The target is a PTS EIIA type-2 domain-containing protein from an uncultured bacterium.

Target sequence: MGSKKRVFEQAGVLFEAHLGLARSVIFDSLFAREKLGSTGLGQGVAIPHGRIKGLKQAAGAFMRLASPVPFDSPDGRPVNLLFILLVPEQATEEHLQILSELAQRFSDRAFRENLQQASDVTAVISLFQA

Starting antibody Fv, with each chain numbered sequentially: VH: QVQLVQSGAEVRKPGASVKVSCKASGDSFSKYIYSWVRQAPGQGLEWMGGILLFFDYINYAQAFQGRVTITANESTSTAYMELSSLRSEDTAIYYCARGDIFYRSGDYWGAGTLVTVSS VL: DIQMTQSPSTLSASIGDRVTITCRASEGVYSRLAWYQQKPGKAPKLLIYKASSLQSGAPSRFSGSGSGTDFTLTISSLQPDDFATYYCQQLRKSPYTFGGGTKLEIK

This is the structural model for those sequences.
């Protein structure tokens, strides 16, 4: 059974390949934030996030899970659409704006449905460029 | 449906502190920004600061930096604002307002708490 | 800080009039602007968010327009319930400043 913890482990692997930081640093930041309260938004969506010491720019990764995982979301629904956001330790307002825009996009049912049906990374990237 | 219930009116002397509470009904308390906005008699609205637990975000207007402390308790769904070193010009109605993570505009407001600072 | 300049500060109008209130930001705020109505002794009430989106429960005679620095609140046909003070607020950058207000009075 997929789990929140396993999702964060997979995210750590993904970001290690792109950022050069140890995957344990990524996992620890995401999990520490999640322990303060679920980053699930409802409707099968979550935006896990964490602050990373030494990170120069915010970085994001989209994950669509084959099987939804329990995420303690406010509507009780499991999550299969995730955007994982890593932010620099020192920035607050700029990164709140990124989070706000992501949450707005995910509140749109058509946007969620398009993400569920997208077959490749280019289609997913194009949806976020709008 | 959502209600923001604020604590009652306060009278204080200059130099004292005051702490106002704002209890929210509904779910997902941590996913909203709770802002404090004051209004002196006959004056406009002044944003003081806000807290959003979801993103570990707290920010204050520069005019209040060093005198205002905004906190929140998710288990009781309550936001707090404490203003120290009170002056007579701090006499105002203090509102709490809830904003969603998307637009952050105050979609629900408390009824306000009158704070009177007088010798 | 982003300064928000509302005009006019006071506006007299008759029932049925089309009323326009403006708000100017000292720097661009995209569409991150809200409009509020406040009646004496009451908390502000959200009318418009995201510059032009009507808040649920707000009367359809209210509309908002603009982006960047120049914004307008319009009441298409003024009703008795609309006599109040109106505030804009920018939500692009903390502190989330308000305009000085526009008091709408019966003529």
């Amino acid at each position: 059974m997929g789990s929140k913890k396993r999702v964060f482990e997979q995210a750590g692997v993904l970001f290690e390949a792109h950022l050069g930081l140890a995957r344990s640093v990524i996992f620890d930041s995401l999990f520490a934030r999640e322990k303060l309260g679920s980053t699930g938004l409802g409707q099968g969506v979550a935006i896990p996030h964490g602050r990373i010491k030494g990170l120069k720019q915010a970085a994001g990764a989209f994950m669509r899970l084959a099987s939804p995982v329990p995420f303690d979301s406010p509507d009780g629904r499991p999550v299969n659409l995730l955007f994982i956001l890593l932010v620099p330790e020192q920035a607050t307002e700029e990164h709140l704006q990124i989070l706000s825009e992501l949450a707005q996009r995910f509140s749109d049912r058509a946007f969620r449905e398009n993400l569920q049906q997208a077959s490749d990374v280019t289609a997913v990237i194009s949806l976020f460029q709008a | 449906q959502v209600q923001l219930v604020q604590s009652g009116a306060e009278v204080r002397k200059p130099g004292a502190s005051v702490k106002v509470s704002c209890k929210a009904s509904g779910d997902s308390f941590s996913k909203y920004i709770y802002s404090w906005v004051r209004q002196a008699p006959g004056q406009g609205l002044e944003w003081m600061g806000g807290i959003l637990l979801f993103f570990d975000y707290i920010n204050y207007a520069q005019a209040f930096q060093g005198r205002v402390t905004i906190t929140a308790n998710e288990s009781t769904s309550t936001a707090y604002m404490e203003l120290s070193s009170l002056r007579s010009e701090d006499t105002a109605i203090y509102y709490c307002a809830r904003g969603d993570i998307f637009y952050r505009s105050g979609d629900y407001w408390g009824a306000g708490t009158l704070v009177t600072v007088s010798s | 800080d982003i300064q928000m300049t509302q005009s006019p500060s006071t506006l007299s109008a008759s029932i049925g009039d089309r009323v326009t209130i403006t708000c100017r930001a000292s720097e661009g705020v995209y569409s991150r602007l809200a409009w509020y109505q406040q009646k004496p002794g009451k908390a502000p009430k959200l009318l418009i968010y995201k510059a032009s989106s009507l808040q649920s429960g707000a009367p359809s005679r209210f509309s908002g327009s603009g982006s960047g620095t120049d914004f307008t609140l319009t009441i298409s046909s003024l009703q008795p319930d609309d006599f109040a003070t109106y505030y804009c607020q920018q939500l692009r950058k903390s502190p989330y400043t308000f305009g000085g207000g526009t008091k709408l009075e019966i003529k």

Every structure and outcome here is a computed view of the interface, not a laboratory measurement.

What happens on changing heavy phenylalanine 102 to valine? The ring rests against target Ala103, Gln104 and Ser107, and its backbone hydrogen-bonds to Ser100. The modelled interface improves, making this variant the parent for further substitutions. Valine keeps only the Ala103 and Gln104 contacts, so the contacts alone don't explain the gain.

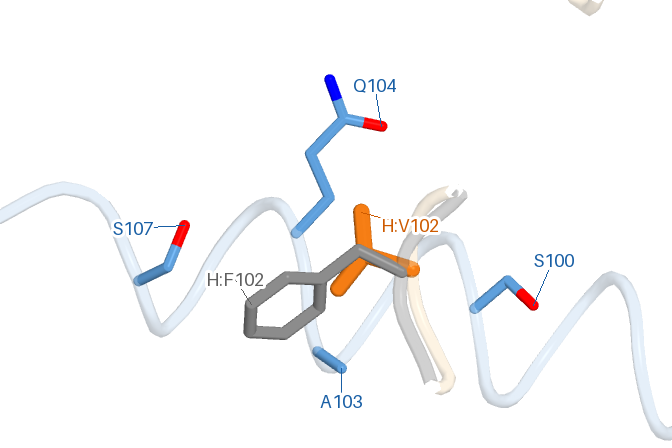
Heavy phenylalanine 102 (gray) to valine (orange), with target Ser100, Ala103, Gln104 and Ser107 in blue. In every panel, a dashed line is a polar contact in that particular model; only those that persist from model to model count as bonds in the text.

How about heavy tyrosine 103 to tryptophan? The tyrosine only grazes target Gln104. The modelled interface holds steady, and the parent stays. Tryptophan lies more fully against Gln104, apparently to little benefit.

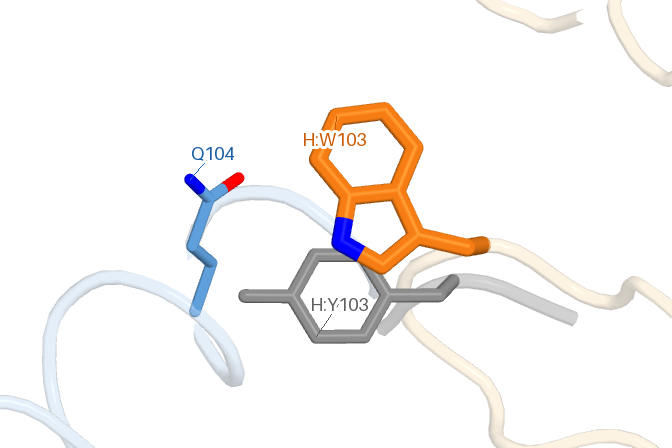
Heavy tyrosine 103 to tryptophan, beside target Gln104.

What comes of pairing heavy leucine 53 to lysine with heavy arginine 104 to lysine? The leucine brushes target Arg33, while the arginine leans on target Leu96 and hydrogen-bonds to Gln97 and Ser100. The modelled interface deteriorates sharply, and the antibody can no longer be placed reliably. Repulsion near Arg33 or lost arginine bonds could contribute, but the two substitutions cannot be separated. Both are dropped.

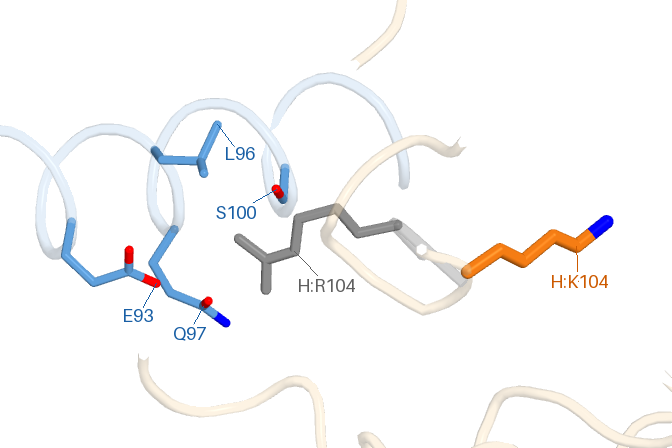
Heavy arginine 104 to lysine, laid onto the parent's pose, with target Glu93, Leu96, Gln97 and Ser100.

And heavy arginine 104 to methionine, on its own? The same contacts with target Leu96, Gln97 and Ser100 are at stake. The modelled interface deteriorates, so arginine stays. Methionine still meets Leu96 but makes neither hydrogen bond. Heavy Ile101 gains contact with target Ala103, and heavy Val102 a backbone bond to Ser100, seemingly too little compensation.

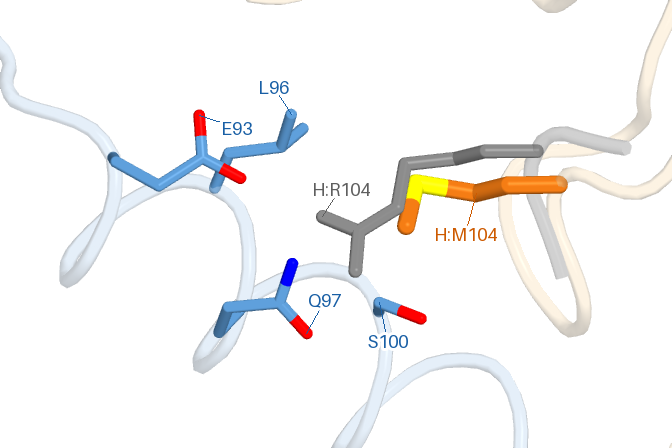
Heavy arginine 104 to methionine, with target Glu93, Leu96, Gln97 and Ser100.

What does light serine 94 to valine do? The serine scarcely reaches target Glu93. Here the modelled interface deteriorates, and the variant is set aside. Valine presses on Glu93, perhaps crowding a charged group without offering it a polar partner.

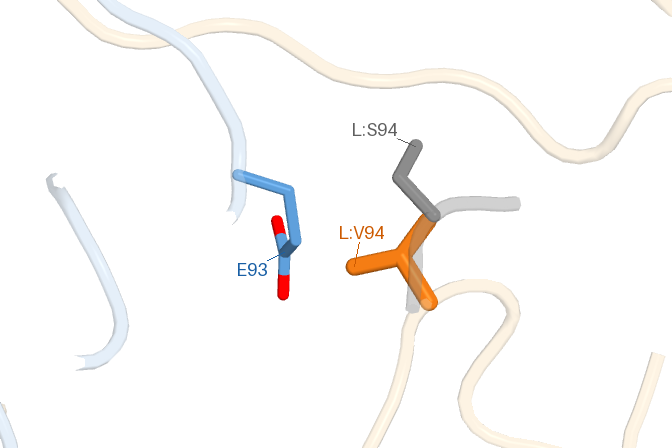
Light serine 94 to valine, beside target Glu93.

How does heavy phenylalanine 54 to tyrosine fare? This CDR-H2 ring sits among target Thr39, Leu41, His49 and Leu99, with its backbone bonded to Arg33 and His49. The modelled interface improves, and tyrosine joins the parent. It keeps those contacts and adds a hydrogen bond to the Thr39 backbone, while heavy Ile101 picks up target Ala103. The hydroxyl probably finds a polar partner without disturbing the ring's fit.

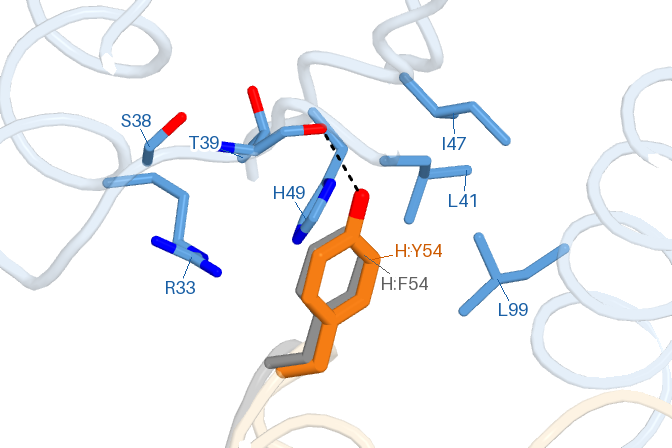
Heavy phenylalanine 54 to tyrosine, among target Arg33, Thr39, Leu41, Ile47, His49 and Leu99.

What about its neighbor, heavy phenylalanine 55 to valine? The ring touches target His49, Leu85, Val87, His95, Leu96 and Leu99, and its backbone bonds to Arg51. The modelled interface deteriorates badly, so phenylalanine remains. Valine reaches only Leu99, and among other rearrangements heavy Asp56 loses its backbone bond to Arg51. Valine is likely too small for this largely hydrophobic pocket.

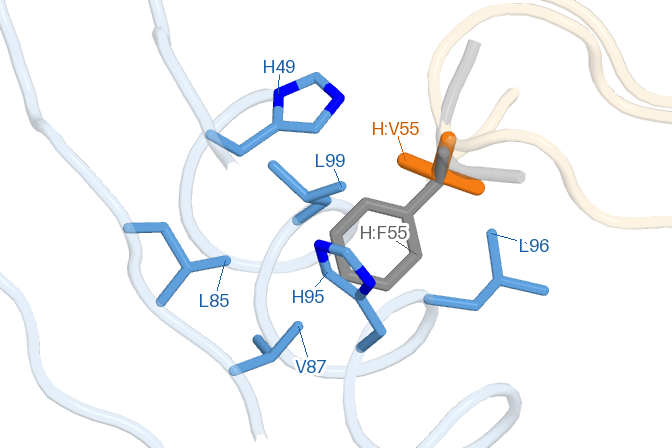
Heavy phenylalanine 55 to valine, with target His49, Leu85, Val87, His95, Leu96 and Leu99.

What follows from light serine 94 to histidine? The serine again just skims target Glu93. The modelled interface is about the same, and the parent is retained. Histidine settles against Glu93 and bonds to it through its backbone, but heavy Tyr57 loses its own bond to that glutamate, which may cancel the gain.

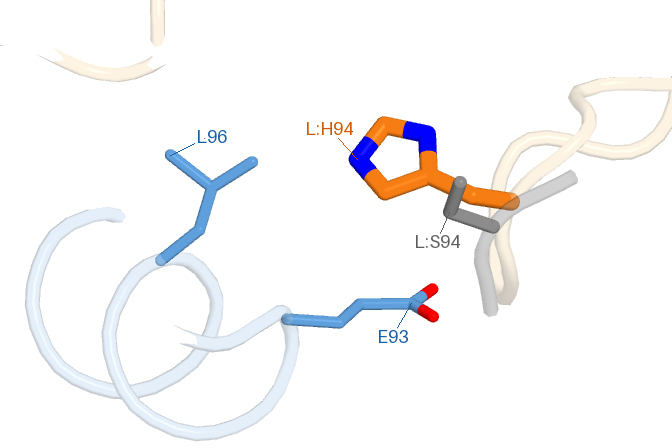
Light serine 94 to histidine, near target Glu93 and Leu96.

What if heavy valine 102 to isoleucine comes with light tyrosine 96 to tryptophan? The valine contacts target Ala103 and Gln104, and the tyrosine both touches and hydrogen-bonds to target Glu93. The modelled interface improves, and both substitutions carry forward. Isoleucine keeps valine's partners, tryptophan trades Glu93 for target Leu96, and heavy Ile101 lets go of Ala103. Better hydrophobic packing is plausible, though neither substitution can be credited alone.

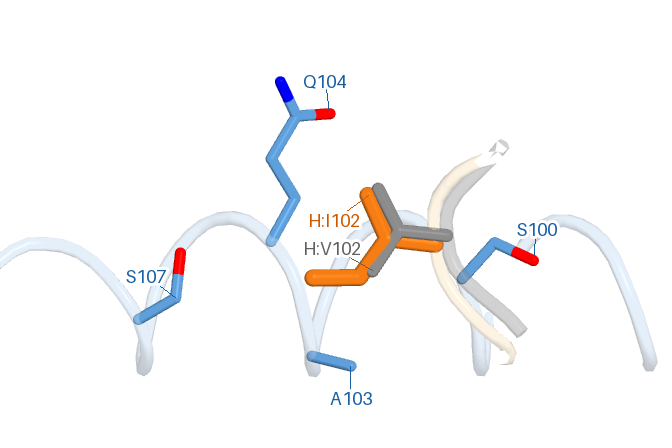
Heavy valine 102 to isoleucine, with target Ser100, Ala103, Gln104 and Ser107.

How about light arginine 92 to lysine? The arginine makes only glancing contact with target Glu93. Little changes in the modelled interface, and the parent stands. Lysine is just as marginal and keeps the positive charge, which probably explains the tie.

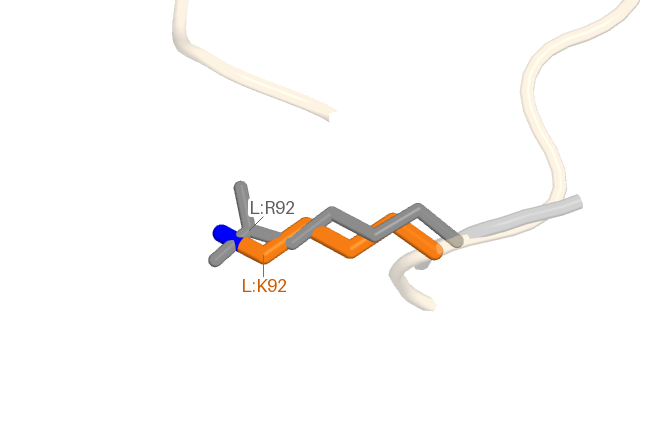
Light arginine 92 to lysine, with no target residue close enough to draw.

What happens with heavy isoleucine 102 to phenylalanine plus light lysine 50 to histidine? The isoleucine lies against target Ala103 and Gln104, and the lysine grazes Gln104. The modelled interface comes out about level, so neither is kept. Yet the antibody shifts: phenylalanine meets target Leu41, Ile47, His49, Leu99 and Ala103, while histidine touches Gln104 and bonds to target Ser107. Heavy Ser28 gains target Leu36, but heavy Tyr54 loses its bonds to target Arg33 and Thr39, and heavy Lys31 leaves Leu41 and nears the like-charged Arg33. Gains and losses seem to balance.

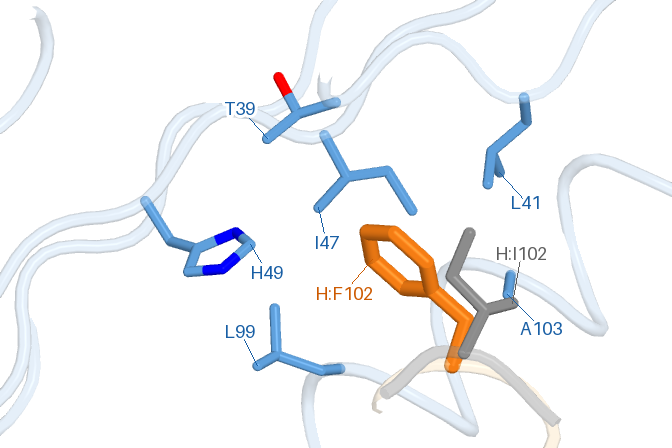
Heavy isoleucine 102 to phenylalanine, with the parent laid onto the new pose, among target Thr39, Leu41, Ile47, His49, Leu99 and Ala103.

How does heavy arginine 104 to leucine fare? The arginine still rests on target Leu96 and bonds to Gln97 and Ser100. The modelled interface improves, giving a new parent. Leucine only brushes Gln97 and Ser100, but light Arg32 and the heavy Ile102 backbone now both bond to Ser100, and heavy Ile101 moves from target Leu99 to Ala103. Leucine may let neighbors take over the polar work. Methionine brought no such Arg32 bond, though it was tried in an earlier parent, so shape or context could make the difference.

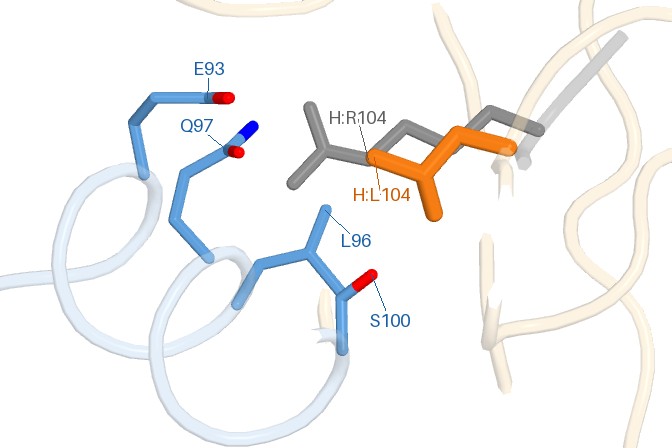
Heavy arginine 104 to leucine, with target Glu93, Leu96, Gln97 and Ser100.

What does heavy phenylalanine 55 to leucine do? In this parent the ring contacts target His49, Leu85, His95, Leu96 and Leu99. The modelled interface deteriorates, and the substitution is dropped. Leucine holds all but Leu85, while heavy Leu104 settles against target Ser100. Together with valine's larger loss, this suggests that the pocket rewards the ring's full reach.

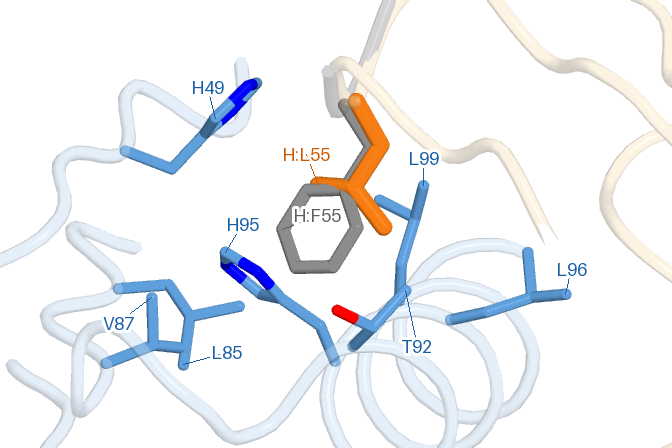
Heavy phenylalanine 55 to leucine, with target His49, Leu85, Val87, His95, Leu96 and Leu99.

What about heavy serine 28 to threonine? This CDR-H1 serine just reaches target Pro74. The modelled interface is essentially unchanged, and serine stays. Threonine finds no consistent partner, so the position is probably peripheral in this pose.

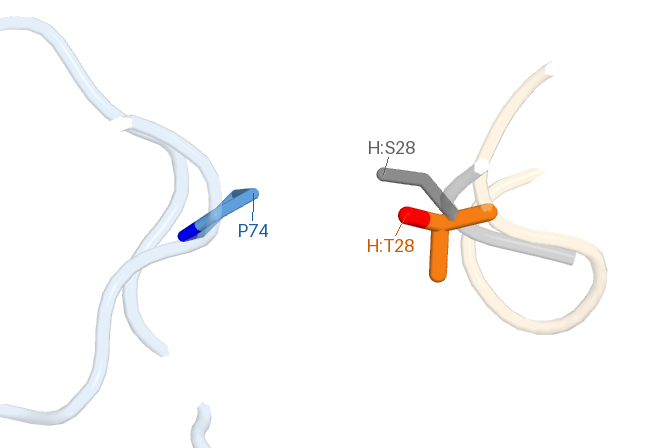
Heavy serine 28 to threonine, near target Pro74.

The best design overall is the variant that introduces heavy Leu104: VH: QVQLVQSGAEVRKPGASVKVSCKASGDSFSKYIYSWVRQAPGQGLEWMGGILLYFDYINYAQAFQGRVTITANESTSTAYMELSSLRSEDTAIYYCARGDIIYLSGDYWGAGTLVTVSS VL: DIQMTQSPSTLSASIGDRVTITCRASEGVYSRLAWYQQKPGKAPKLLIYKASSLQSGAPSRFSGSGSGTDFTLTISSLQPDDFATYYCQQLRKSPWTFGGGTKLEIK

It differs from the start by heavy Tyr54, Ile102 and Leu104 and light Trp96. Its modelled interface is greatly improved and is predicted with confidence.

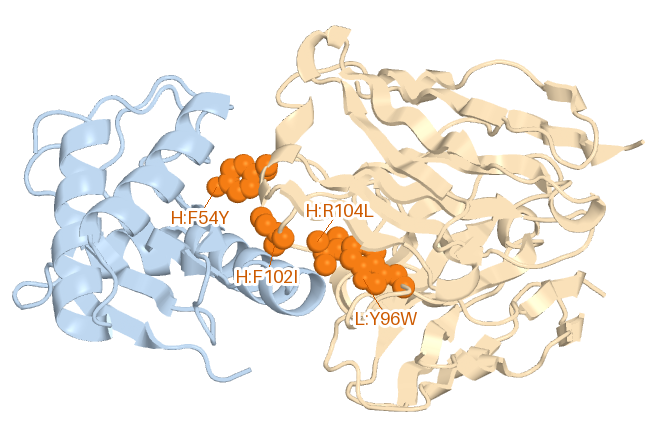
The final complex, with the target pale blue, the antibody pale orange and the side chains that differ from the start as orange spheres.

The predictions favor a binder anchored by two aromatic residues in CDR-H2. Heavy 54 suits tyrosine, which nestles against target Leu41, His49 and Leu99 and, in the final model, bonds to the backbones of target Thr39 and Ile47. Heavy 55 suits phenylalanine, long enough to reach target Leu85.

Along the target helix, the models favor medium-sized aliphatic residues at heavy 102 and 104, with the backbones of heavy 101 and 102 bonding to target Ser100. Light Arg32 supplies hydrogen bonds to target Gln97 and Ser100. Heavy Tyr57 and light Trp96 cover target Leu96, and in the final model both bond to target Glu93, although the tryptophan is never tested alone.

The predictions argue against shrinking heavy 55, placing valine at light 94, or putting lysines at heavy 53 and 104 together. Hydrophobicity alone also seems insufficient at heavy 104: removing arginine looks favorable when neighboring residues make up for its hydrogen bonds.